# Substitutions in a nanobody directed at a YjgF-family protein

The target is a putative translation initiation inhibitor of the YjgF family from Cryptosporangium arvum.

Target sequence: MNIQRTAINPSTWSAELGFHQGELVSGHTRTLYVSGQTATSADGKPQHDDDMAAQLALSLDNLAAVLDRAGMTFANLVRLNVYTTDVDLLFAHYGMIPARLGTATTTTMLGVTRLAIPSLLVELEGTAVS

Starting nanobody, numbered sequentially along the chain: QVQLVESGGGLVQAGGSLRLSCAASGSISNFVLRGWYRQAPGKQRELVAVIFKNGKIIYADSVEGRSTISSDNAKNTVYLQLSSLKPEDTAVYYCNAMRIIPSDRSPFLFYWGQGTQVTVSS

The two are predicted to dock like this:
């Protein structure tokens, strides 16, 4: 099976800036929808109050664990949604995400009033294919 | 597109100071943030300091009170002044700038420099 990832740009300006407005994925046979991952320990307890860097690291670990259980890695990730209660603080730590993923994905980041658990600062939601 | 080049690293005694400079090949005044990160051997890259377009500054706890970040938009240059240096500050220091594209988002455009070594001797 040969997975195709095709850049979609109705406008030309995005290509000049080095990103794509969309990405069409075809030829895959499995799709994994990953529920929001946060800085939650294996027994469901929130971790790292007031520590964006540690929360982001654990959230990425939890995302990786779901991918691994499905026989996938970050290389299979085609979509990432990032939700945060403090956009500026997340931006200051944002470089951790591409460093960990190793590849580009289509991404949306939004600031929200709060996450479902008040002590959590960041939540990652992904879609992966293989 | 935009290239970032760091300078000002080197060997310094504990307790000393350094000023790092990051020259951009083009304007970064409209970028969301610009700043400095560092990576010590065997560690993950970590925040040092960033300055946002609106002038807001975020410092990592490890350097707060010992560092000053500034941006000179006319010269397309970001500076990091480090003082009271400790052996723990030994790392490669990377300049970073990030922008968000007007049609919102993905991917965010990150520009990284090649890094400059700072070594703090005891």
């Amino acid at each position: 099976m040969n997975i195709q990832r095709t850049a979609i740009n109705p406008s030309t300006w995005s290509a000049e800036l080095g990103f794509h407005q969309g990405e069409l994925v075809s030829g895959h046979t499995r799709t994994l929808y990953v529920s929001g991952q946060t800085a939650t320990s294996a027994d469901g307890k929130p971790q790292h109050d007031d520590d964006m860097a540690a929360q982001l690291a654990l959230s990425l670990d939890n995302l990786a664990a779901v991918l691994d259980r499905a026989g996938m890695t970050f290389a299979n990730l085609v979509r990432l949604n990032v939700y945060t209660t403090d956009v500026d603080l997340l931006f200051a730590h944002y470089g951790m995400i591409p460093a960990r993923l190793g590849t580009a994905t289509t991404t949306t980041m939004l600031g929200v009033t709060r996450l479902a658990i008040p002590s959590l600062l960041v939540e990652l939601e992904g879609t992966a294919v293989s | 597109q935009v290239q970032l080049v760091e300078s000002g690293g080197g060997l310094v005694q504990a307790g000393g100071s350094l000023r790092l400079s990051c020259a951009a090949s083009g304007s970064i005044s409209n970028f969301v943030l610009r700043g400095w990160y560092r990576q010590a051997p065997g560690k993950q890259r970590e925040l040092v300091a960033v300055i946002f377009k609106n002038g807001k500054i975020i410092y990592a706890d490890s350097v707060e009170g010992r560092s000053t970040i500034s941006s000179d938009n006319a010269k397309n240059t970001v500076y990091l002044q480090l003082s009271s240096l400790k052996p723990e500050d030994t790392a490669v220091y990377y300049c970073n700038a990030m922008r968000i594209i007007p049609s919102d988002r993905s991917p965010f455009l990150f520009y990284w420099g090649q890094g400059t070594q700072v070594t703090v001797s005891s």

All structures and binding outcomes described here are computational predictions, not measurements.

## 1. L33K, K56D, M98Y and F108W

The first mutant, combining L33K, K56D, M98Y and F108W, is predicted to bind worse than the starting design, which remains the parent. In the parent, binder Leu33 (CDR1), Met98 and Phe108 (both CDR3) surround the target's helical Phe91, while binder Lys56 (CDR2) forms a salt bridge with target Asp88. The mutant yields no reliable pose. Charge and bulk around the ring, or repulsion between aspartates, could each be responsible.

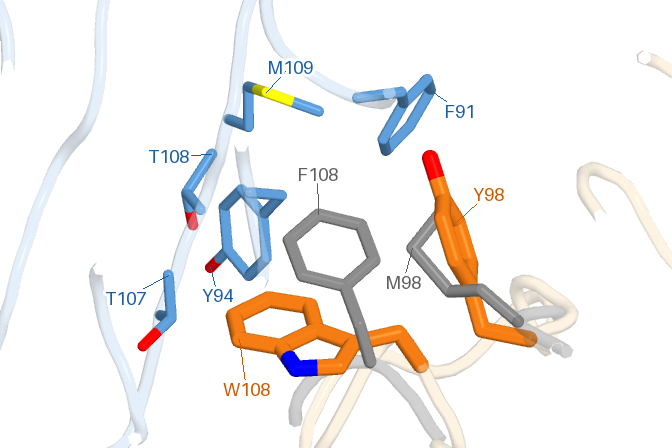
F108W and M98Y near target Phe91, Tyr94 and Met109, with the mutant laid onto the parent's pose (old side chains gray, new ones orange, target residues blue). Each close-up shows one of several predicted models, with close polar atoms joined by dashes; some don't hold up in repeat predictions, and the text doesn't count them.

## 2. F52Y

F52Y, in CDR2, is predicted to be harmful and is discarded. Binder Phe52 lies against target Asp88 and Phe91. The added hydroxyl may be hard to accommodate there, although the mutant's placement is too uncertain to show this.

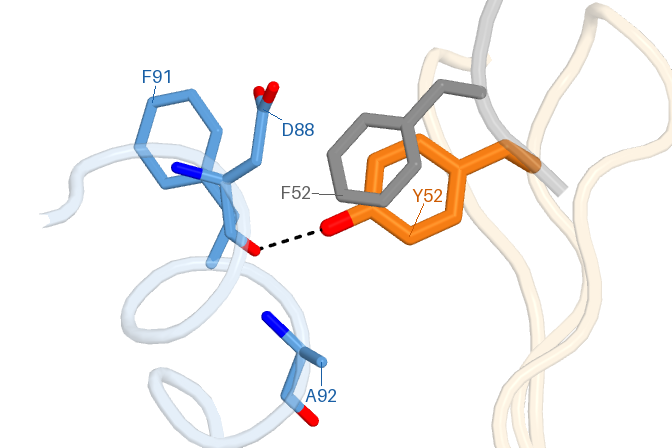
F52Y beside target Asp88, Phe91 and Ala92.

## 3. V32Y

With V32Y in CDR1, the nanobody is predicted to bind better, and this mutant becomes the parent. Like valine, tyrosine contacts target Phe91, but it also reaches target Asp88 with a hydrogen bond, a plausible source of the gain. The pose moves: binder Pro107 meets target Trp13, while CDR2 gives up contacts with target Phe91 and Ala92.

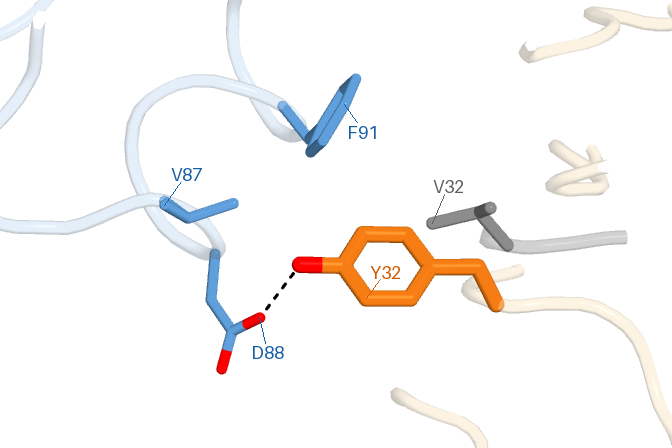
V32Y beside target Val87, Asp88 and Phe91.

## 4. F108I

F108I is predicted to be harmless but no improvement, so the parent stands. Binder Phe108 touches target Leu17, Phe91 and Tyr94, whereas isoleucine, in a shifted pose, touches target Trp13 and Leu17. One hydrophobic patch appears to be exchanged for another of similar value.

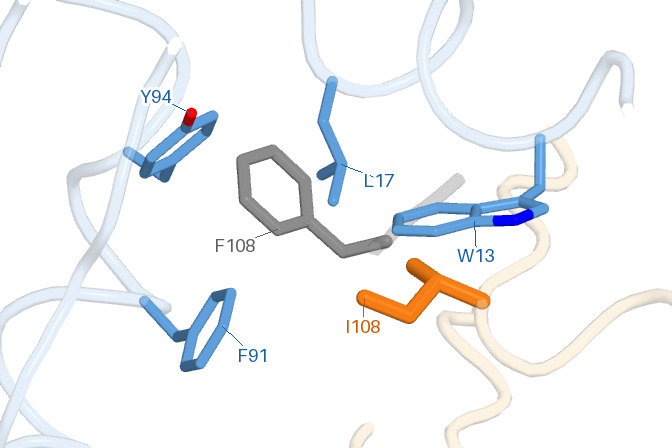
F108I among target Trp13, Leu17, Phe91 and Tyr94.

## 5. L33Q, I58N, S103G and D104E

Together, L33Q, I58N, S103G and D104E give a mutant predicted to bind far worse, and none is kept. Binder Leu33 and Ile58 (CDR2) had rested on target Phe91 and Leu89, respectively, while binder Ser103 and Asp104 (CDR3) only grazed the target near Trp13. Placing amides at hydrophobic contacts is a likely cost, but no dependable pose is available to support this.

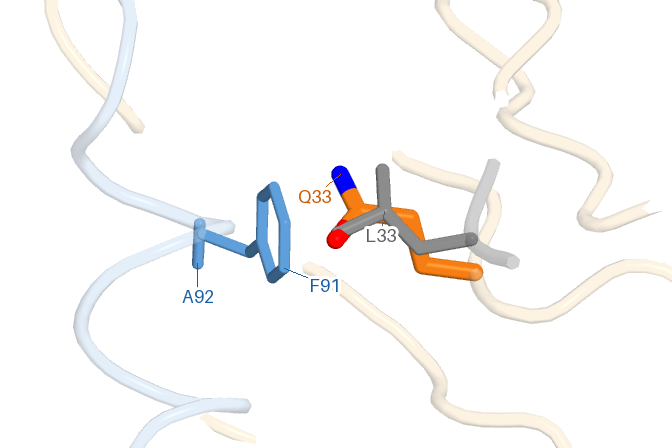
L33Q near target Phe91 and Ala92.

## 6. Y32R

Y32R is predicted to be harmful, and tyrosine stays. Arginine keeps the contact with target Phe91 and turns the hydrogen bond to target Asp88 into a salt bridge; binder Phe108 also gains target Met109. These contacts do not explain the loss, although a flexible, charged side chain may pay more to be ordered and desolvated.

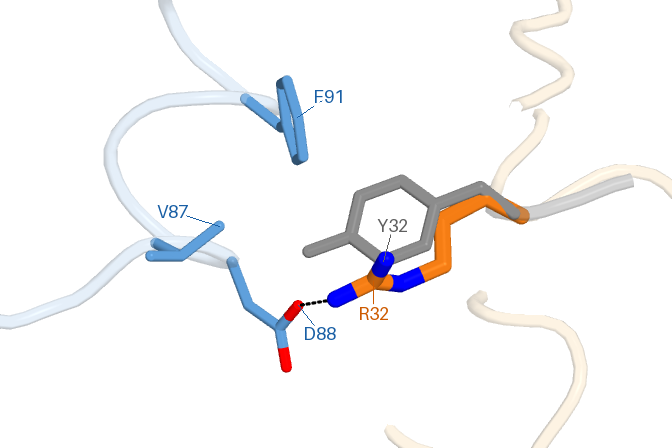
Y32R beside target Val87, Asp88 and Phe91.

## 7. L33N, I101T, P107S and Y111F

The mutant carrying L33N, I101T, P107S and Y111F is predicted to bind far worse and is dropped. Binder Asn33 scarcely reaches target Phe91. In CDR3, Thr101 and Ser107 meet target Phe19 instead of Trp13, and position 111 has no lasting contact before or after. The altered pose lets framework Tyr37 hydrogen-bond to the backbone of target Tyr94 and Gly95, but this apparently cannot offset the loss of hydrophobic side chains.

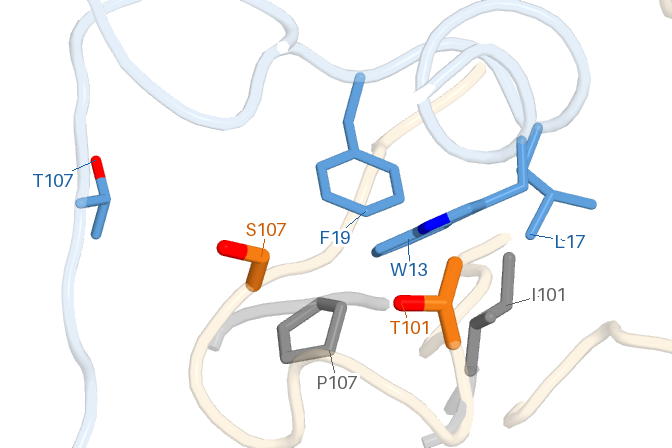
I101T and P107S near target Trp13, Leu17, Phe19 and Thr107.

## 8. Y32H, I58V, R105V and P107N

The combination of Y32H, I58V, R105V and P107N is predicted to be helpful, and all four pass into the new parent. Binder His32 retains target Phe91 but loses the hydrogen bond to Asp88. As the pose shifts, binder residue 58 moves from target Leu89 to Ala92, residue 105 releases target Thr108, and residue 107 trades target Trp13 for Phe19.

Framework Tyr37 now hydrogen-bonds to the backbone of target His93 and Tyr94. Better seating on this helix may underlie the gain, which cannot be assigned to any one substitution.

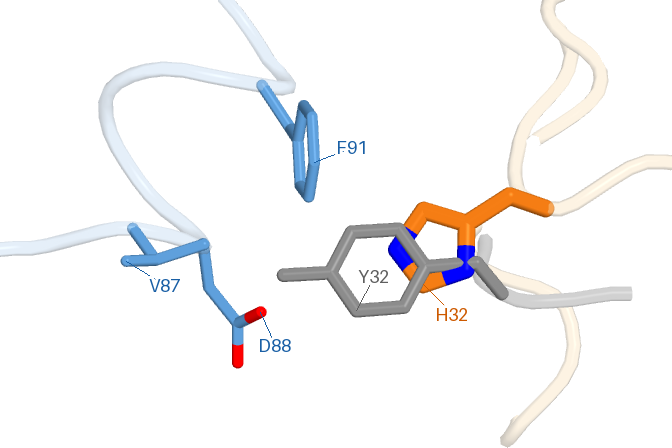
Y32H beside target Val87, Asp88 and Phe91.

## 9. F108I

Introduced into this parent, F108I is predicted to bind better and is carried forward. Isoleucine keeps phenylalanine's contacts with target Phe91 and Tyr94 but gives up Met109. Meanwhile, binder Met98 reaches target Tyr94, and framework Gln44 reaches target Ala57. The smaller side chain may let its neighbours settle closer. Because the same substitution was neutral in mutant 4, its value seems to depend on the surrounding sequence and pose.

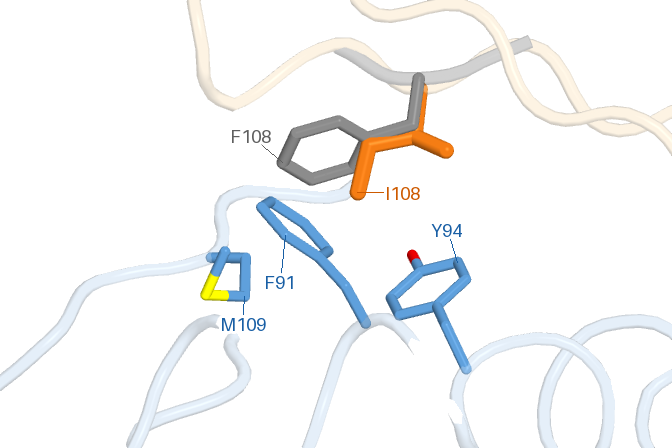
F108I beside target Phe91, Tyr94 and Met109.

## 10. H32V, M98F, I101M and N107G

H32V, M98F, I101M and N107G are jointly predicted to be very harmful, leaving the parent unchanged. Binder Val32 and Gly107 only brush target Phe91 and Phe19, respectively. Binder Phe98 holds target Phe91 but loses Tyr94, and binder Met101 exchanges target Trp13 for Leu17. Thinner coverage of the target's aromatic rings is a reasonable explanation.

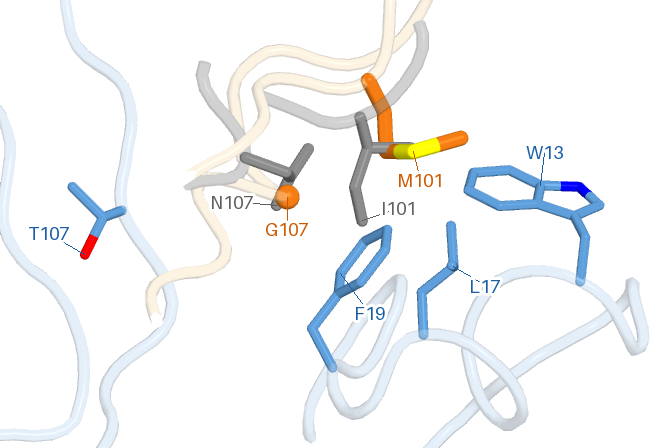
I101M and N107G near target Trp13, Leu17, Phe19 and Thr107.

## 11. L33M, M98T, N107Y and F110N

With L33M, M98T, N107Y and F110N, the nanobody is predicted to bind far worse, and the set is rejected. Binder Met33 preserves the contact with target Phe91, and binder Tyr107 adds target Gln21 to Phe19. However, binder Thr98 reaches neither target Phe91 nor Tyr94, and Asn110 (CDR3) keeps target Pro98 while losing Tyr94 and Gly95. Binder Tyr37 also loses its bond to the target His93 backbone. Short polar residues probably leave this helical surface poorly covered.

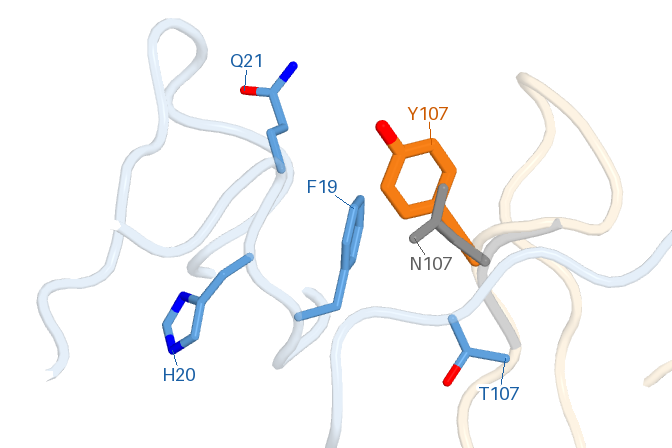
N107Y near target Phe19, His20, Gln21 and Thr107.

## 12. D104N

D104N is predicted to leave binding essentially unchanged and is not adopted. Neither side chain has a persistent target contact, consistent with the charge mattering little at this CDR3 position.

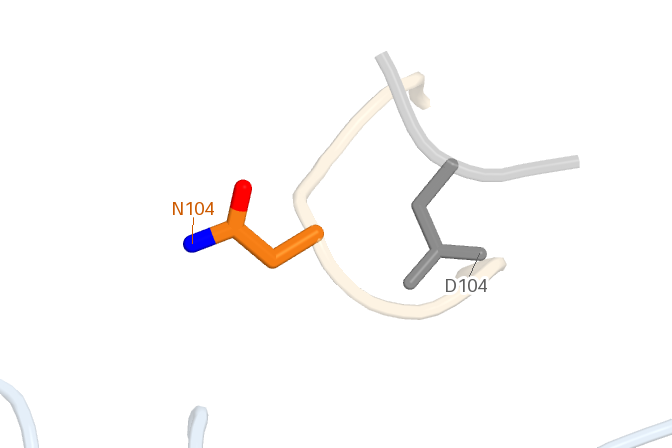
D104N, with the parent laid onto the mutant's pose and no target residue near enough to draw.

## 13. H32Y, V58I, M98I and I101V

The mutant with H32Y, V58I, M98I and I101V is predicted to bind worse, so the parent is retained. Binder Tyr32 recovers the hydrogen bond to target Asp88, Ile58 returns from target Ala92 to Leu89, and Val101 keeps target Trp13 and Phe19. Yet binder Ile98 misses target Tyr94, and binder Tyr37 loses its bonds to the backbone of target His93 and Tyr94. Those losses may outweigh the restored bond.

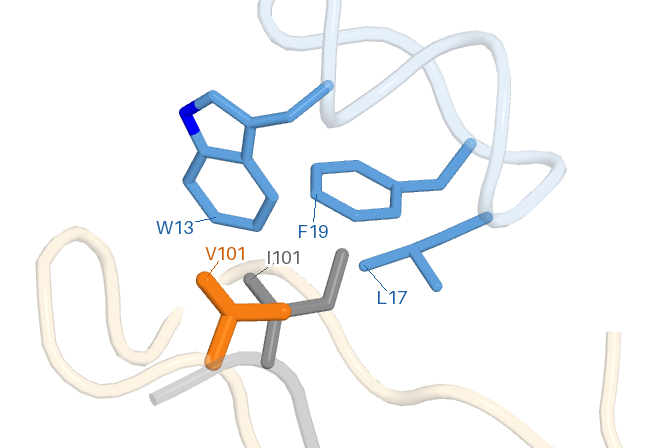
I101V beside target Trp13, Leu17 and Phe19.

## 14. Y111N

Y111N is predicted to be harmful and is set aside. Binder Tyr111 only skims target Leu17, and asparagine makes no stable contact. So small a change hardly explains the result; the ring may instead help support CDR3.

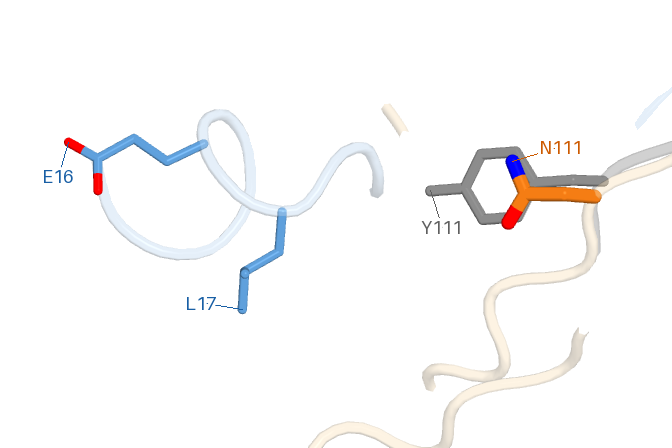
Y111N near target Glu16 and Leu17.

## 15. H32Y, M98I, I101P and V105Y

Combining H32Y, M98I, I101P and V105Y gives a mutant predicted to bind far worse, which is not kept. Binder Tyr32 again bonds to target Asp88, and position 105 remains unengaged. Binder Ile98 loses target Tyr94, while Pro101 loses target Phe19 and barely reaches Trp13. Binder Gln44 and Phe52 also part from target Ala57 and Phe91, respectively. Proline may distort CDR3, although its effect is not isolated.

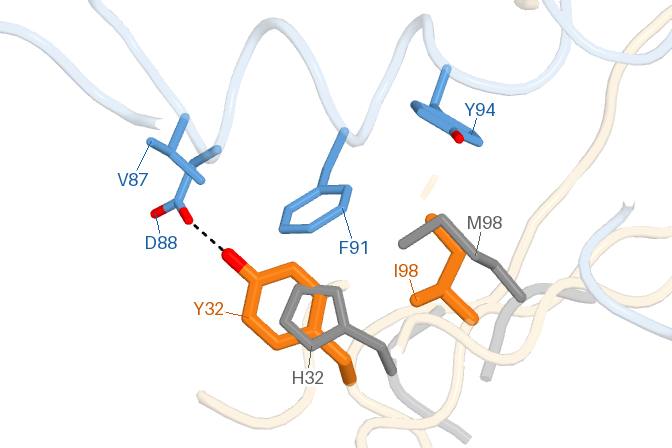
H32Y and M98I near target Val87, Asp88, Phe91 and Tyr94.

## The resulting design and what the target favors

Mutant 9 is the best design overall, differing from the start by V32H, I58V, R105V, P107N and F108I. It is predicted to bind far better than the starting nanobody, and its modelled interface is moderately confident.

Final sequence: QVQLVESGGGLVQAGGSLRLSCAASGSISNFHLRGWYRQAPGKQRELVAVIFKNGKIVYADSVEGRSTISSDNAKNTVYLQLSSLKPEDTAVYYCNAMRIIPSDVSNILFYWGQGTQVTVSS

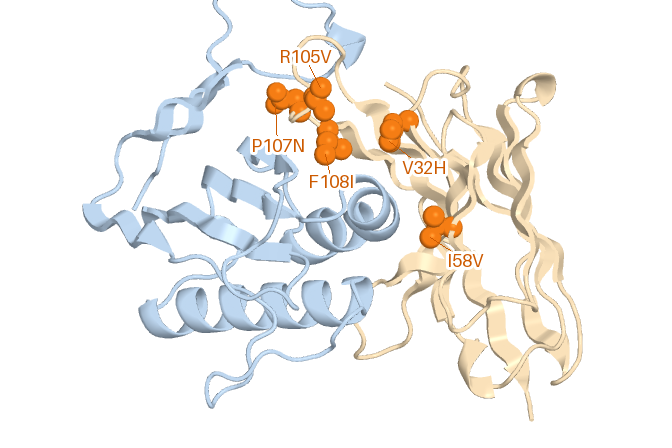
The final complex, with the target pale blue, the binder pale orange and side chains that differ from the start as orange spheres.

The predictions favor close, largely hydrophobic coverage of the target helix bearing Phe91 and Tyr94. Binder His32, Leu33, Phe52, Met98, Ile100 and Ile108 surround Phe91, while Met98, Ile108 and Phe110 cover Tyr94. A neutral ring appears to suit position 32, and isoleucine matches or exceeds phenylalanine at 108. Nearby, binder Ile101 covers the target's loop residues Trp13 and Phe19, and binder Leu109 meets target Leu17.

Polar contacts complete the modelled interface. Binder Tyr37 hydrogen-bonds to the target backbone from Ala92 to Gly95, binder Gln44 bonds to target Ala57, Asp61 and Arg100, and binder Lys56 pairs with target Asp88. Such bonds do not appear to compensate for lost hydrophobic coverage.

Single substitutions argue against arginine at binder position 32, tyrosine at 52 and asparagine at 111. More tentatively, because the evidence comes from combined substitutions, the predictions favor keeping Leu33, Met98, Ile101 and Phe110, and especially avoiding short polar side chains in their place.